# Side-chain changes in a minibinder against a Leptospira tetratricopeptide repeat protein

A phenylalanine lay between two lysines on one helix of the target, offering an aromatic surface with positive charge on either side. The target was a tetratricopeptide repeat protein from Leptospira, possibly a single domain of it, and the starting design was an 86-residue minibinder. Every structure described here, and every gain, loss or tie, was computed rather than measured.

Target sequence: MKKLLLTIILLAINFSVKAGESSYLNDDVSSLIGQYDNETLAAISNELVKMANEEEGMGEFDLASTHYDRAIKIREAIGMKTHKSFASIQYLASQAYSKAGNFCEASLYAKKASDAFREHGIAKFEQKAELESKEFAKACAVVAVR

Starting binder: MPSFEELLEELEDRIGEDLLEELILYGNGVVDEEPELSPEDEEALEEVVDRFAEREGLEGLPPDQRRWFFFRAAFLFEFFSDDEDD

In silico complex, binder last:
């Protein structure tokens, strides 16, 4: 009983520290865009991708997908939609969303990634992302009917 | 201490471009088929991943997780960099 309670407290403290570590990383994207220049916003987006990658590696797919999504929205706002990094992050976001069970978002990002990979001529990823977009769309329709 | 790019180039020199590409794709879930590694290729991979882990402070992770982060870094390096996008 005491050991279990102490373990729960330590887990709660650890989660609390993680949740508050980088408060600007949790801010609304529109607020961030109003506060920082493009160079700083690009750096924030890079930090979000790094955080999302670490969370994905630990199996925290809800957190990872959220941070990938925020990183994408920042890059879109600062004019990076034609960059390879934009395509790559959209692909990673689709994978994180699907592992989190969020198939509608996964389908959307997989399709965007497929289109972007096509524009960059990256056929291996284009074909994979296009197939997955259709599979995720089917899964999204099933969940939505429920 | 070698940069991530230098580590990646060292691995490519030792195992070849084709095998490295397949490992990166497999490690990131793009392809489902696991590449076949000779004992020499596996040793090369382990040596480079160990140096990557030392560089990034990942020595405490299981070997499989160190490889996962290495191949994710390789994926992002190849496709995250926009300097030569034309």
């Amino acid at each position: 009983m005491k050991k279990l309670l102490l373990t729960i407290i330590l887990l709660a403290i650890n989660f609390s520290v993680k949740a508050g570590e980088s408060s600007y990383l949790n801010d609304d994207v529109s607020s961030l865009i109003g506060q920082y220049d493009n160079e700083t916003l690009a750096a924030i987006s890079n930090e979000l991708v790094k955080m999302a990658n670490e969370e994905e590696g630990m199996g925290e797919f809800d957190l990872a997908s959220t941070h990938y999504d925020r990183a994408i929205k920042i890059r879109e706002a600062i004019g990076m939609k034609t960059h390879k990094s934009f395509a790559s992050i959209q692909y990673l976001a689709s994978q994180a969303y699907s592992k989190a069970g969020n198939f509608c978002e996964a389908s959307l990002y997989a399709k965007k990634a497929s289109d972007a990979f096509r524009e960059h001529g990256i056929a291996k990823f284009e074909q994979k992302a296009e197939l997955e977009s259709k599979e995720f769309a089917k899964a999204c329709a099933v969940v939505a009917v429920r | 201490m070698p940069s991530f790019e230098e580590l990646l180039e060292e691995l490519e020199d030792r195992i070849g471009e084709d095998l490295l590409e397949e490992l990166i794709l497999y490690g990131n879930g793009v392809v489902d088929e696991e590449p076949e590694l000779s004992p020499e290729d596996e040793e090369a991979l382990e040596e480079v991943v160990d140096r990557f882990a030392e560089r990034e402070g990942l020595e405490g992770l299981p070997p499989d997780q160190r490889r996962w982060f290495f191949f994710r870094a390789a994926f992002l390096f190849e496709f995250f960099s926009d300097d030569e996008d034309d």

That phenylalanine was the target's Phe125, flanked by Lys124 and Lys128. The site continued across Ser88 and Leu92 to the helix bearing Asn53, Glu56 and Gly57, with Arg75 and the His83 loop at one edge. The binder laid its fourth helix across this surface, while its second helix and the following loop approached Phe125. Each step was made on the best design so far, called the parent.

## Step 1: V31Y

The binder's Val31, in the loop after helix 2, had no lasting contact with the target. With tyrosine there, the design ranked lower, and the model could not place it reliably. A bulkier side chain may have disturbed the loop, but no lost contact explained the result.

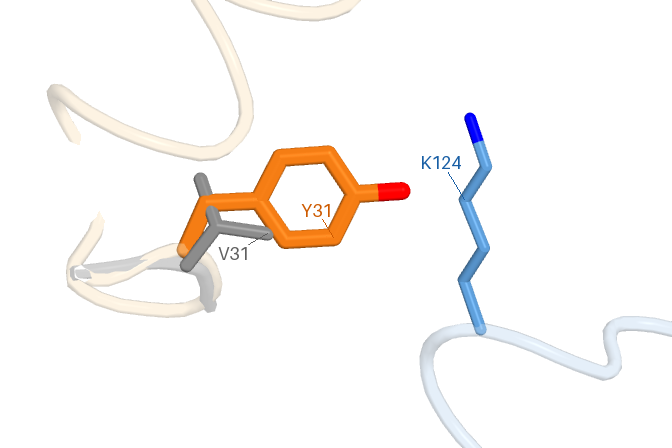
V31Y overlaid on the parent complex near target Lys124, with the old side chain gray, the new one orange and target residues blue. Here and below, any dashes link polar atoms that lie close in one sampled model; a bond that most other predictions lack is treated as absent in the text.

## Step 2: D41E

Asp41, in binder helix 3, also made no regular contact. Lengthening it to glutamate left predicted affinity about level, and the parent was kept. The binder shifted on the target, but Glu41 found no partner, consistent with a conservative change away from the interface.

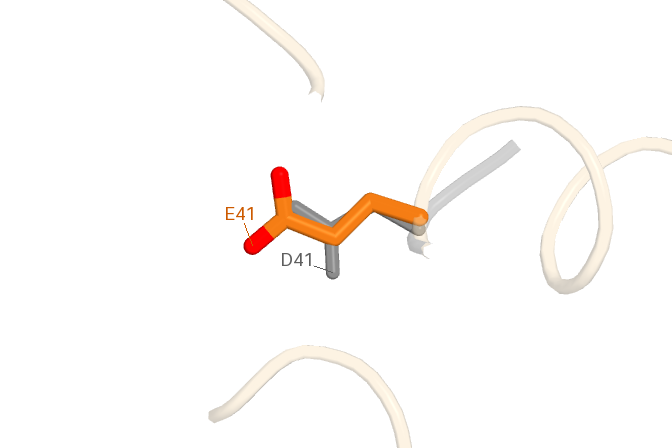
D41E, with no target residue close enough to be drawn.

## Step 3: E22K, D32G, F69W and F80Q

The binder's Glu22 and Asp32 formed salt bridges with target Lys124 and Lys128, respectively. Its Phe69 rested on Glu54 and Gly57, and its Phe80 on Asn46, Val49, Arg75, Ser85 and Ile89. Changing all four put the design behind in the prediction, with no dependable binding arrangement. Charge reversal, a missing carboxylate, a larger ring or a lost ring could each have contributed.

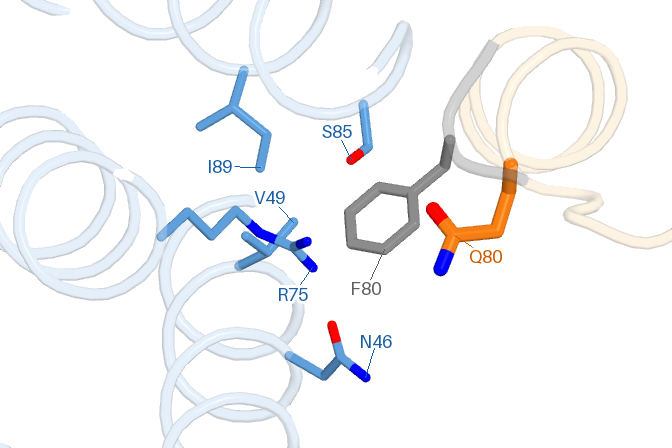
F80Q overlaid on the parent complex, with target Asn46, Val49, Arg75, Ser85 and Ile89.

## Step 4: E21R

Glu21, in binder helix 2, had no persistent partner on the target. Arginine lowered predicted affinity and left the binder's placement uncertain. Positive charge near the target's Lys124 may have been unwelcome, though the contacts did not establish this.

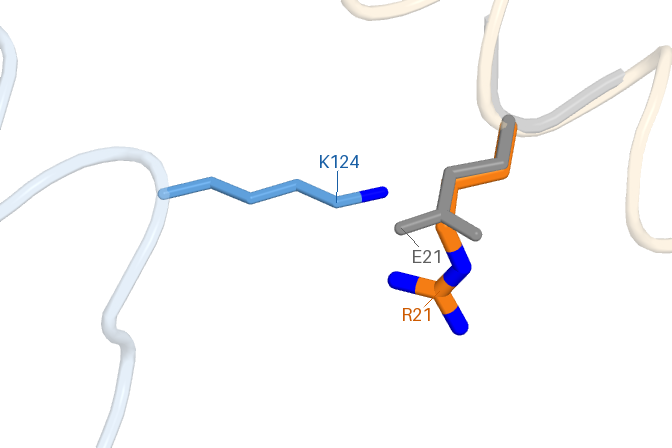
E21R overlaid on the parent complex, with target Lys124.

## Step 5: F80N

This change replaced only Phe80, which ended binder helix 4 and leaned on target residues including Val49 and Ile89. The asparagine variant was less likely to bind, by the model, and no trustworthy complex emerged. A short polar amide was probably a poor substitute for a ring against those aliphatic side chains.

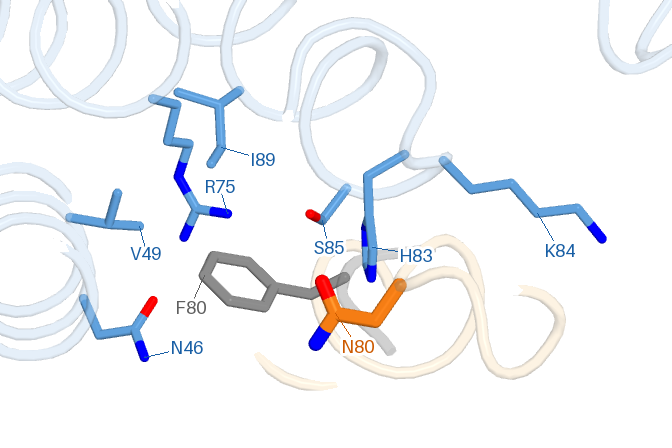
F80N with target Asn46, Val49, Arg75, His83, Lys84, Ser85 and Ile89.

## Step 6: L76M

Leu76, in binder helix 4, only grazed the target's Leu92. Methionine came out ahead in the prediction, and this design became the parent.

Met76 reached target Val49 and Asn53, suggesting that a longer, unbranched side chain filled space leucine could not. Elsewhere, binder Val30 gained contact with Tyr91, Gln65 hydrogen-bonded to the backbone of Gly57, and Asp82 paired with Arg75. The binder's Phe69 lost Glu54, and its Asp82 lost a bond to the Ser85 backbone.

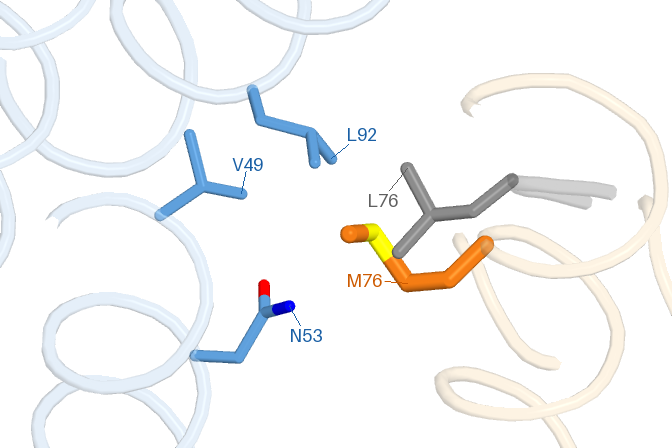
L76M with target Val49, Asn53 and Leu92.

## Step 7: D32S, W68H, F79L and E84Q

Binder Asp32 paired with target Lys128, Trp68 covered Glu56 and Gly57, and Phe79 lay against Phe125 while its backbone bonded to Ser88. The binder's Glu84 had no steady partner. After these changes, predicted affinity was much lower and the complex was poorly defined. Shrinking two aromatic side chains plausibly cost packing, but their effects could not be separated from the lost charges.

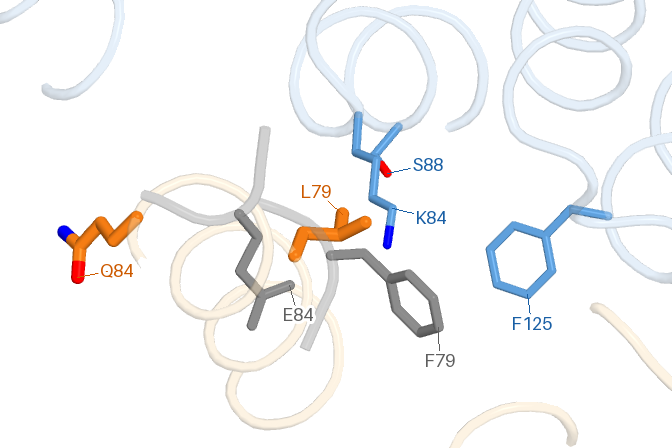
F79L and E84Q overlaid on the parent complex, with target Lys84, Ser88 and Phe125.

## Step 8: R72A

From helix 4, the binder's Arg72 hydrogen-bonded to target Asn53 and Tyr68, formed a salt bridge with Glu56, and lay against Asn53 and Leu92. Cutting it back to alanine ranked far lower, and the model settled on no clear placement. Arginine combines a long aliphatic stem with a charged group that donates hydrogen bonds in several directions, and a methyl group presumably replaced neither.

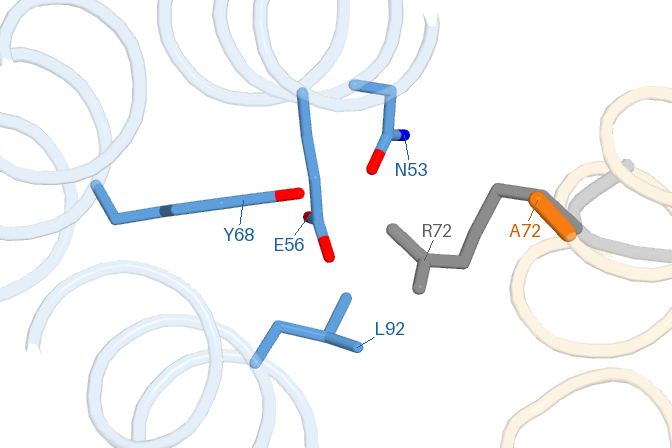
R72A overlaid on the parent complex, with target Asn53, Glu56, Tyr68 and Leu92.

## Step 9: D32P

Here the binder's loop residue Asp32, the partner of target Lys128, was changed alone. Proline came out behind in the prediction.

Pro32 made no lasting contact, and the binder moved. Its Gly29 backbone picked up Lys128, but Val30 lost Tyr91, Phe80 lost Val49, and Asp82 lost Arg75. Such scattered losses suggested that proline's constrained backbone may have mattered as much as the missing charge.

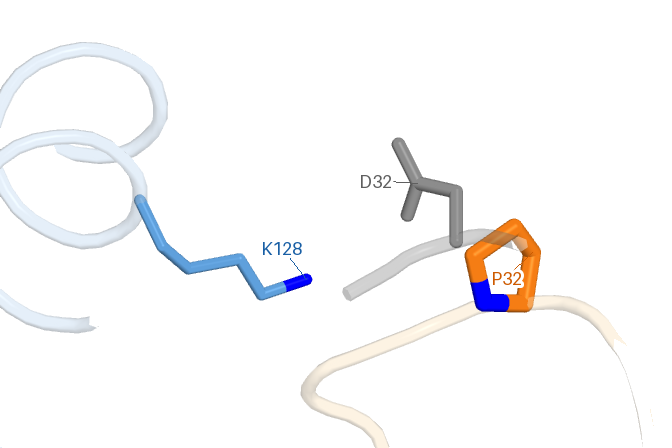
D32P with target Lys128.

## Step 10: M1I, G29I, V30F and F80E

The binder's Met1 had no regular contact, Gly29 brushed target Tyr91 and Lys128, and Val30 sat on Tyr91 and Phe125. Its Phe80 touched Val49, Ser85, Ser88, Ile89 and Leu92. The variant was much less likely to bind, by the model, which found no convincing arrangement. Crowding in the loop and a carboxylate on a largely nonpolar patch were both plausible causes.

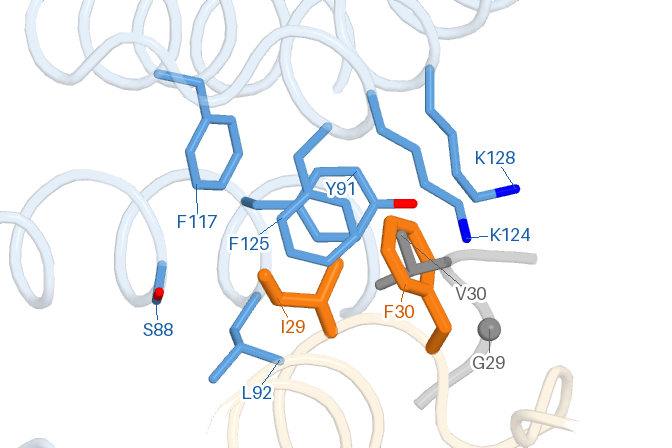
V30F and G29I with target Ser88, Tyr91, Leu92, Phe117, Lys124, Phe125 and Lys128.

## Step 11: F79N

Phe79, late in binder helix 4, met target Phe125 with its ring and Ser88 with its backbone. Asparagine made predicted affinity much lower, and the binder could not be positioned with confidence. Since asparagine could in principle keep the backbone bond, the likelier cost was the loss of nonpolar surface against Phe125.

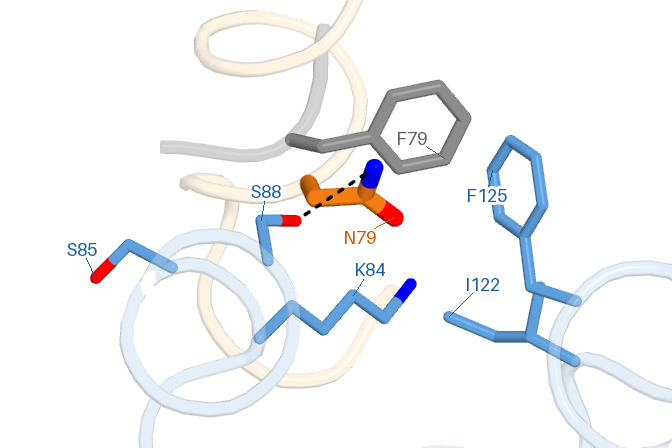
F79N with target Lys84, Ser85, Ser88, Ile122 and Phe125.

## Step 12: M1W, F69L, F80S and D82S

Binder Met1 was free of steady contacts, Phe69 lay on target Gly57 and Met58, and Phe80 covered the patch around Ile89. The binder's Asp82 engaged Arg75 and Ser85. Together the changes fell far behind in the prediction and gave no reliable complex. Two rings and a salt bridge went at once, so no single cause could be assigned.

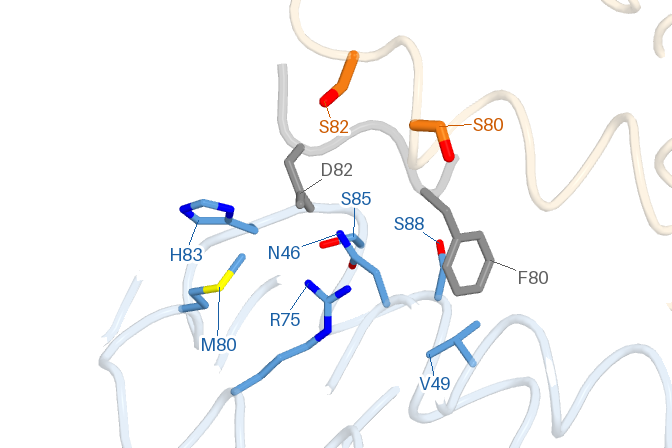
F80S and D82S overlaid on the parent complex, with target Asn46, Val49, Arg75, Met80, His83, Ser85 and Ser88.

## Step 13: F79M

The binder's Phe79, still against target Phe125 and bonded to Ser88, was now replaced by methionine. This design ranked far higher and became the parent.

Met79 kept Phe125, also lay against Lys84 and Ser88, and formed a main-chain hydrogen bond with Ser85. The binder resettled: its Phe69 regained Glu54, Met76 reached Leu92, and Asp83 took over Arg75. Meanwhile its Asp82 lost Arg75 and Ser85, and Phe80 left Val49. Methionine probably kept the nonpolar character that asparagine lacked while flexing into a fit that a rigid ring could not adopt.

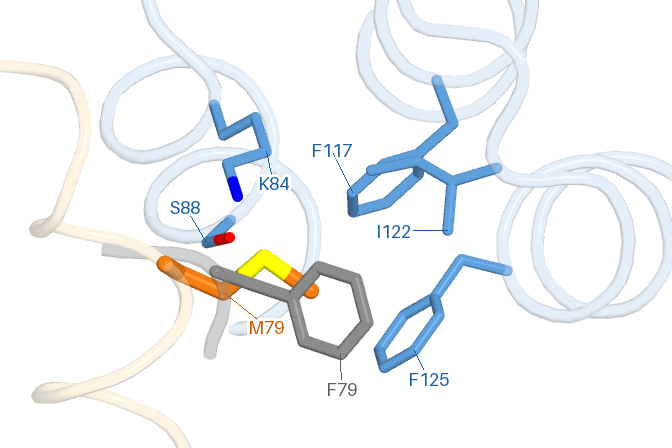
F79M with target Lys84, Ser88, Phe117, Ile122 and Phe125.

## Step 14: D83E and D86Q

In the binder's tail, Asp83 formed a salt bridge with target Arg75 and a hydrogen bond with Ser85, while Asp86 just reached His83. With both changes, predicted affinity was higher, and the pair was carried forward.

Glu83 kept both interactions and also lay against the target's His83, whereas Gln86 had no steady contact. Binder Asp82 gained a hydrogen bond to His83, Met76 traded Leu92 for Val49, and Met79 lost its main-chain bond to Ser85. Glutamate's extra reach may have helped, but so might removing a charge from the acidic tail.

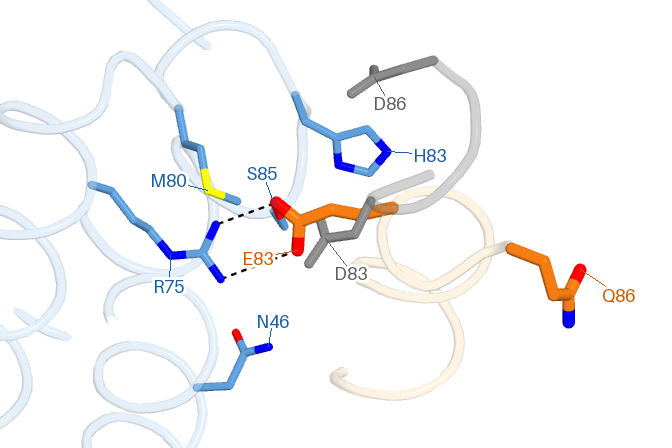
D83E and D86Q with target Asn46, Arg75, Met80, His83 and Ser85.

## Step 15: F69S

Phe69, in binder helix 4, lay across target Glu54, Gly57 and Met58. With serine in its place, the design was much less likely to bind, by the model.

Ser69 held no contact, and binder Gln65 lost its bond to the Gly57 backbone, although the Glu78 backbone gained one to target Lys84. Glycine leaves a flat spot on a helix that a ring can cover, and serine was probably too small to do so.

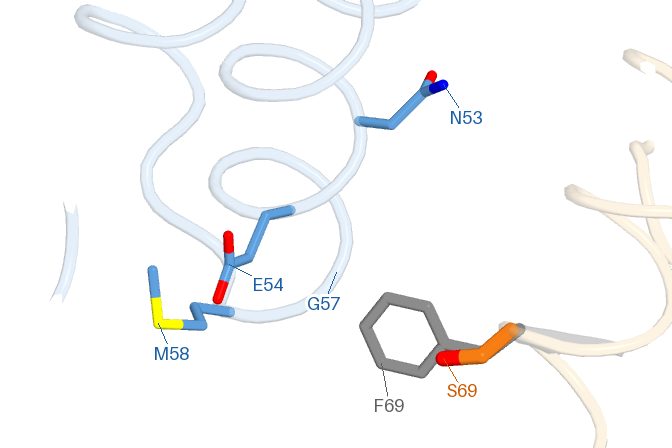
F69S with target Asn53, Glu54, Gly57 and Met58.

## Step 16: R72K and E83R

Binder Arg72 still engaged target Asn53, Glu56, Tyr68 and Leu92, while Glu83 met Arg75, His83 and Ser85. The double change ranked far lower, leaving the binding arrangement unresolved. Lysine kept the charge but lacked arginine's spread of hydrogen-bond donors, and Arg83 would have faced the target's positive Arg75. Either could have accounted for the drop.

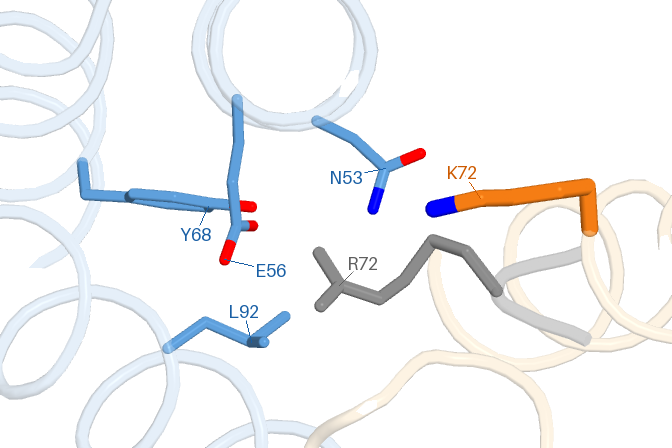
R72K with target Asn53, Glu56, Tyr68 and Leu92.

## Step 17: L25A, V31Y, L58I and S81E

Leu25, in binder helix 2, rested on target Lys124 and Phe125, while the binder's loop residues Val31, Leu58 and Ser81 had no lasting contacts. The combination came out ahead in the prediction and was kept.

Ala25 retained Phe125, Tyr31 grazed Lys124, Ile58 found no partner, and the Glu81 backbone bonded to target His83. The binder shifted, bringing its Asn28 onto Phe125, with a backbone bond to Tyr91, and its Val30 onto Lys128. Val30 left Tyr91, Met76 left Val49, and the Asp32 salt bridge disappeared. The smaller alanine may have let helix 2 settle differently, though no change was isolated. V31Y had ranked lower alone, so it either suited this setting or was outweighed by the other changes.

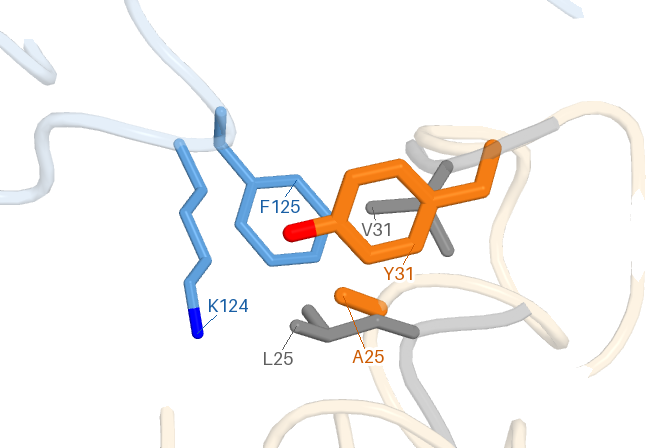
L25A and V31Y with target Lys124 and Phe125.

## The final design

The design from step 17 was the best overall, with a confidently modelled interface and much higher predicted affinity than the start. It carried L25A, V31Y, L58I, L76M, F79M, S81E, D83E and D86Q.

Final binder: MPSFEELLEELEDRIGEDLLEELIAYGNGVYDEEPELSPEDEEALEEVVDRFAEREGIEGLPPDQRRWFFFRAAFMFEMFEDEEDQ

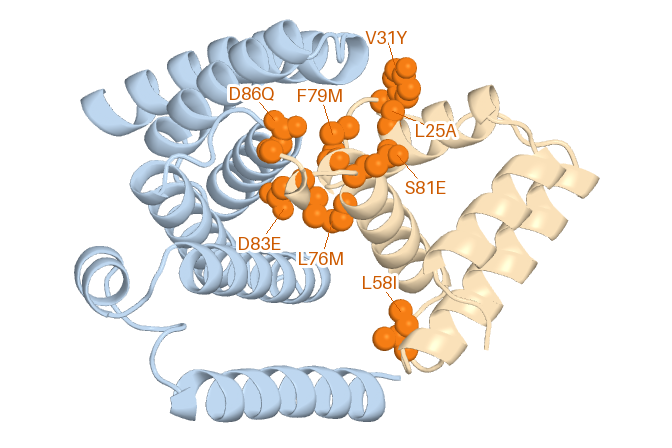
The final complex, with the target pale blue, the binder pale orange and side chains that differ from the start as orange spheres.

## What this target wants from a binder

The predictions favored an interface carried by binder helix 4. They favored arginine at 72 to engage target Asn53, Glu56 and Tyr68, and phenylalanine at 69 to cover Gly57 and Met58. Flexible, nonpolar methionines were preferred at 76, near the target's Leu92, and at 79, which finally lay against Ser88 and Ile122. Phenylalanine at 80, beside target Ile89, outranked every variant containing a polar replacement.

Binder Phe75 on target Phe125, Trp68 on Gly57 and Glu22 opposite Lys124 persisted throughout, though none was tested alone. An acidic residue at binder position 83 appeared to suit the target's Arg75, and alanine at 25 was compatible with covering Phe125, but both rested on combined changes.

The predictions disfavored small or polar side chains at binder positions 69, 79 and 80, truncation of Arg72, proline at 32 and arginine at 21. More tentatively, they argued against placing positive charge opposite the target's lysines or Arg75.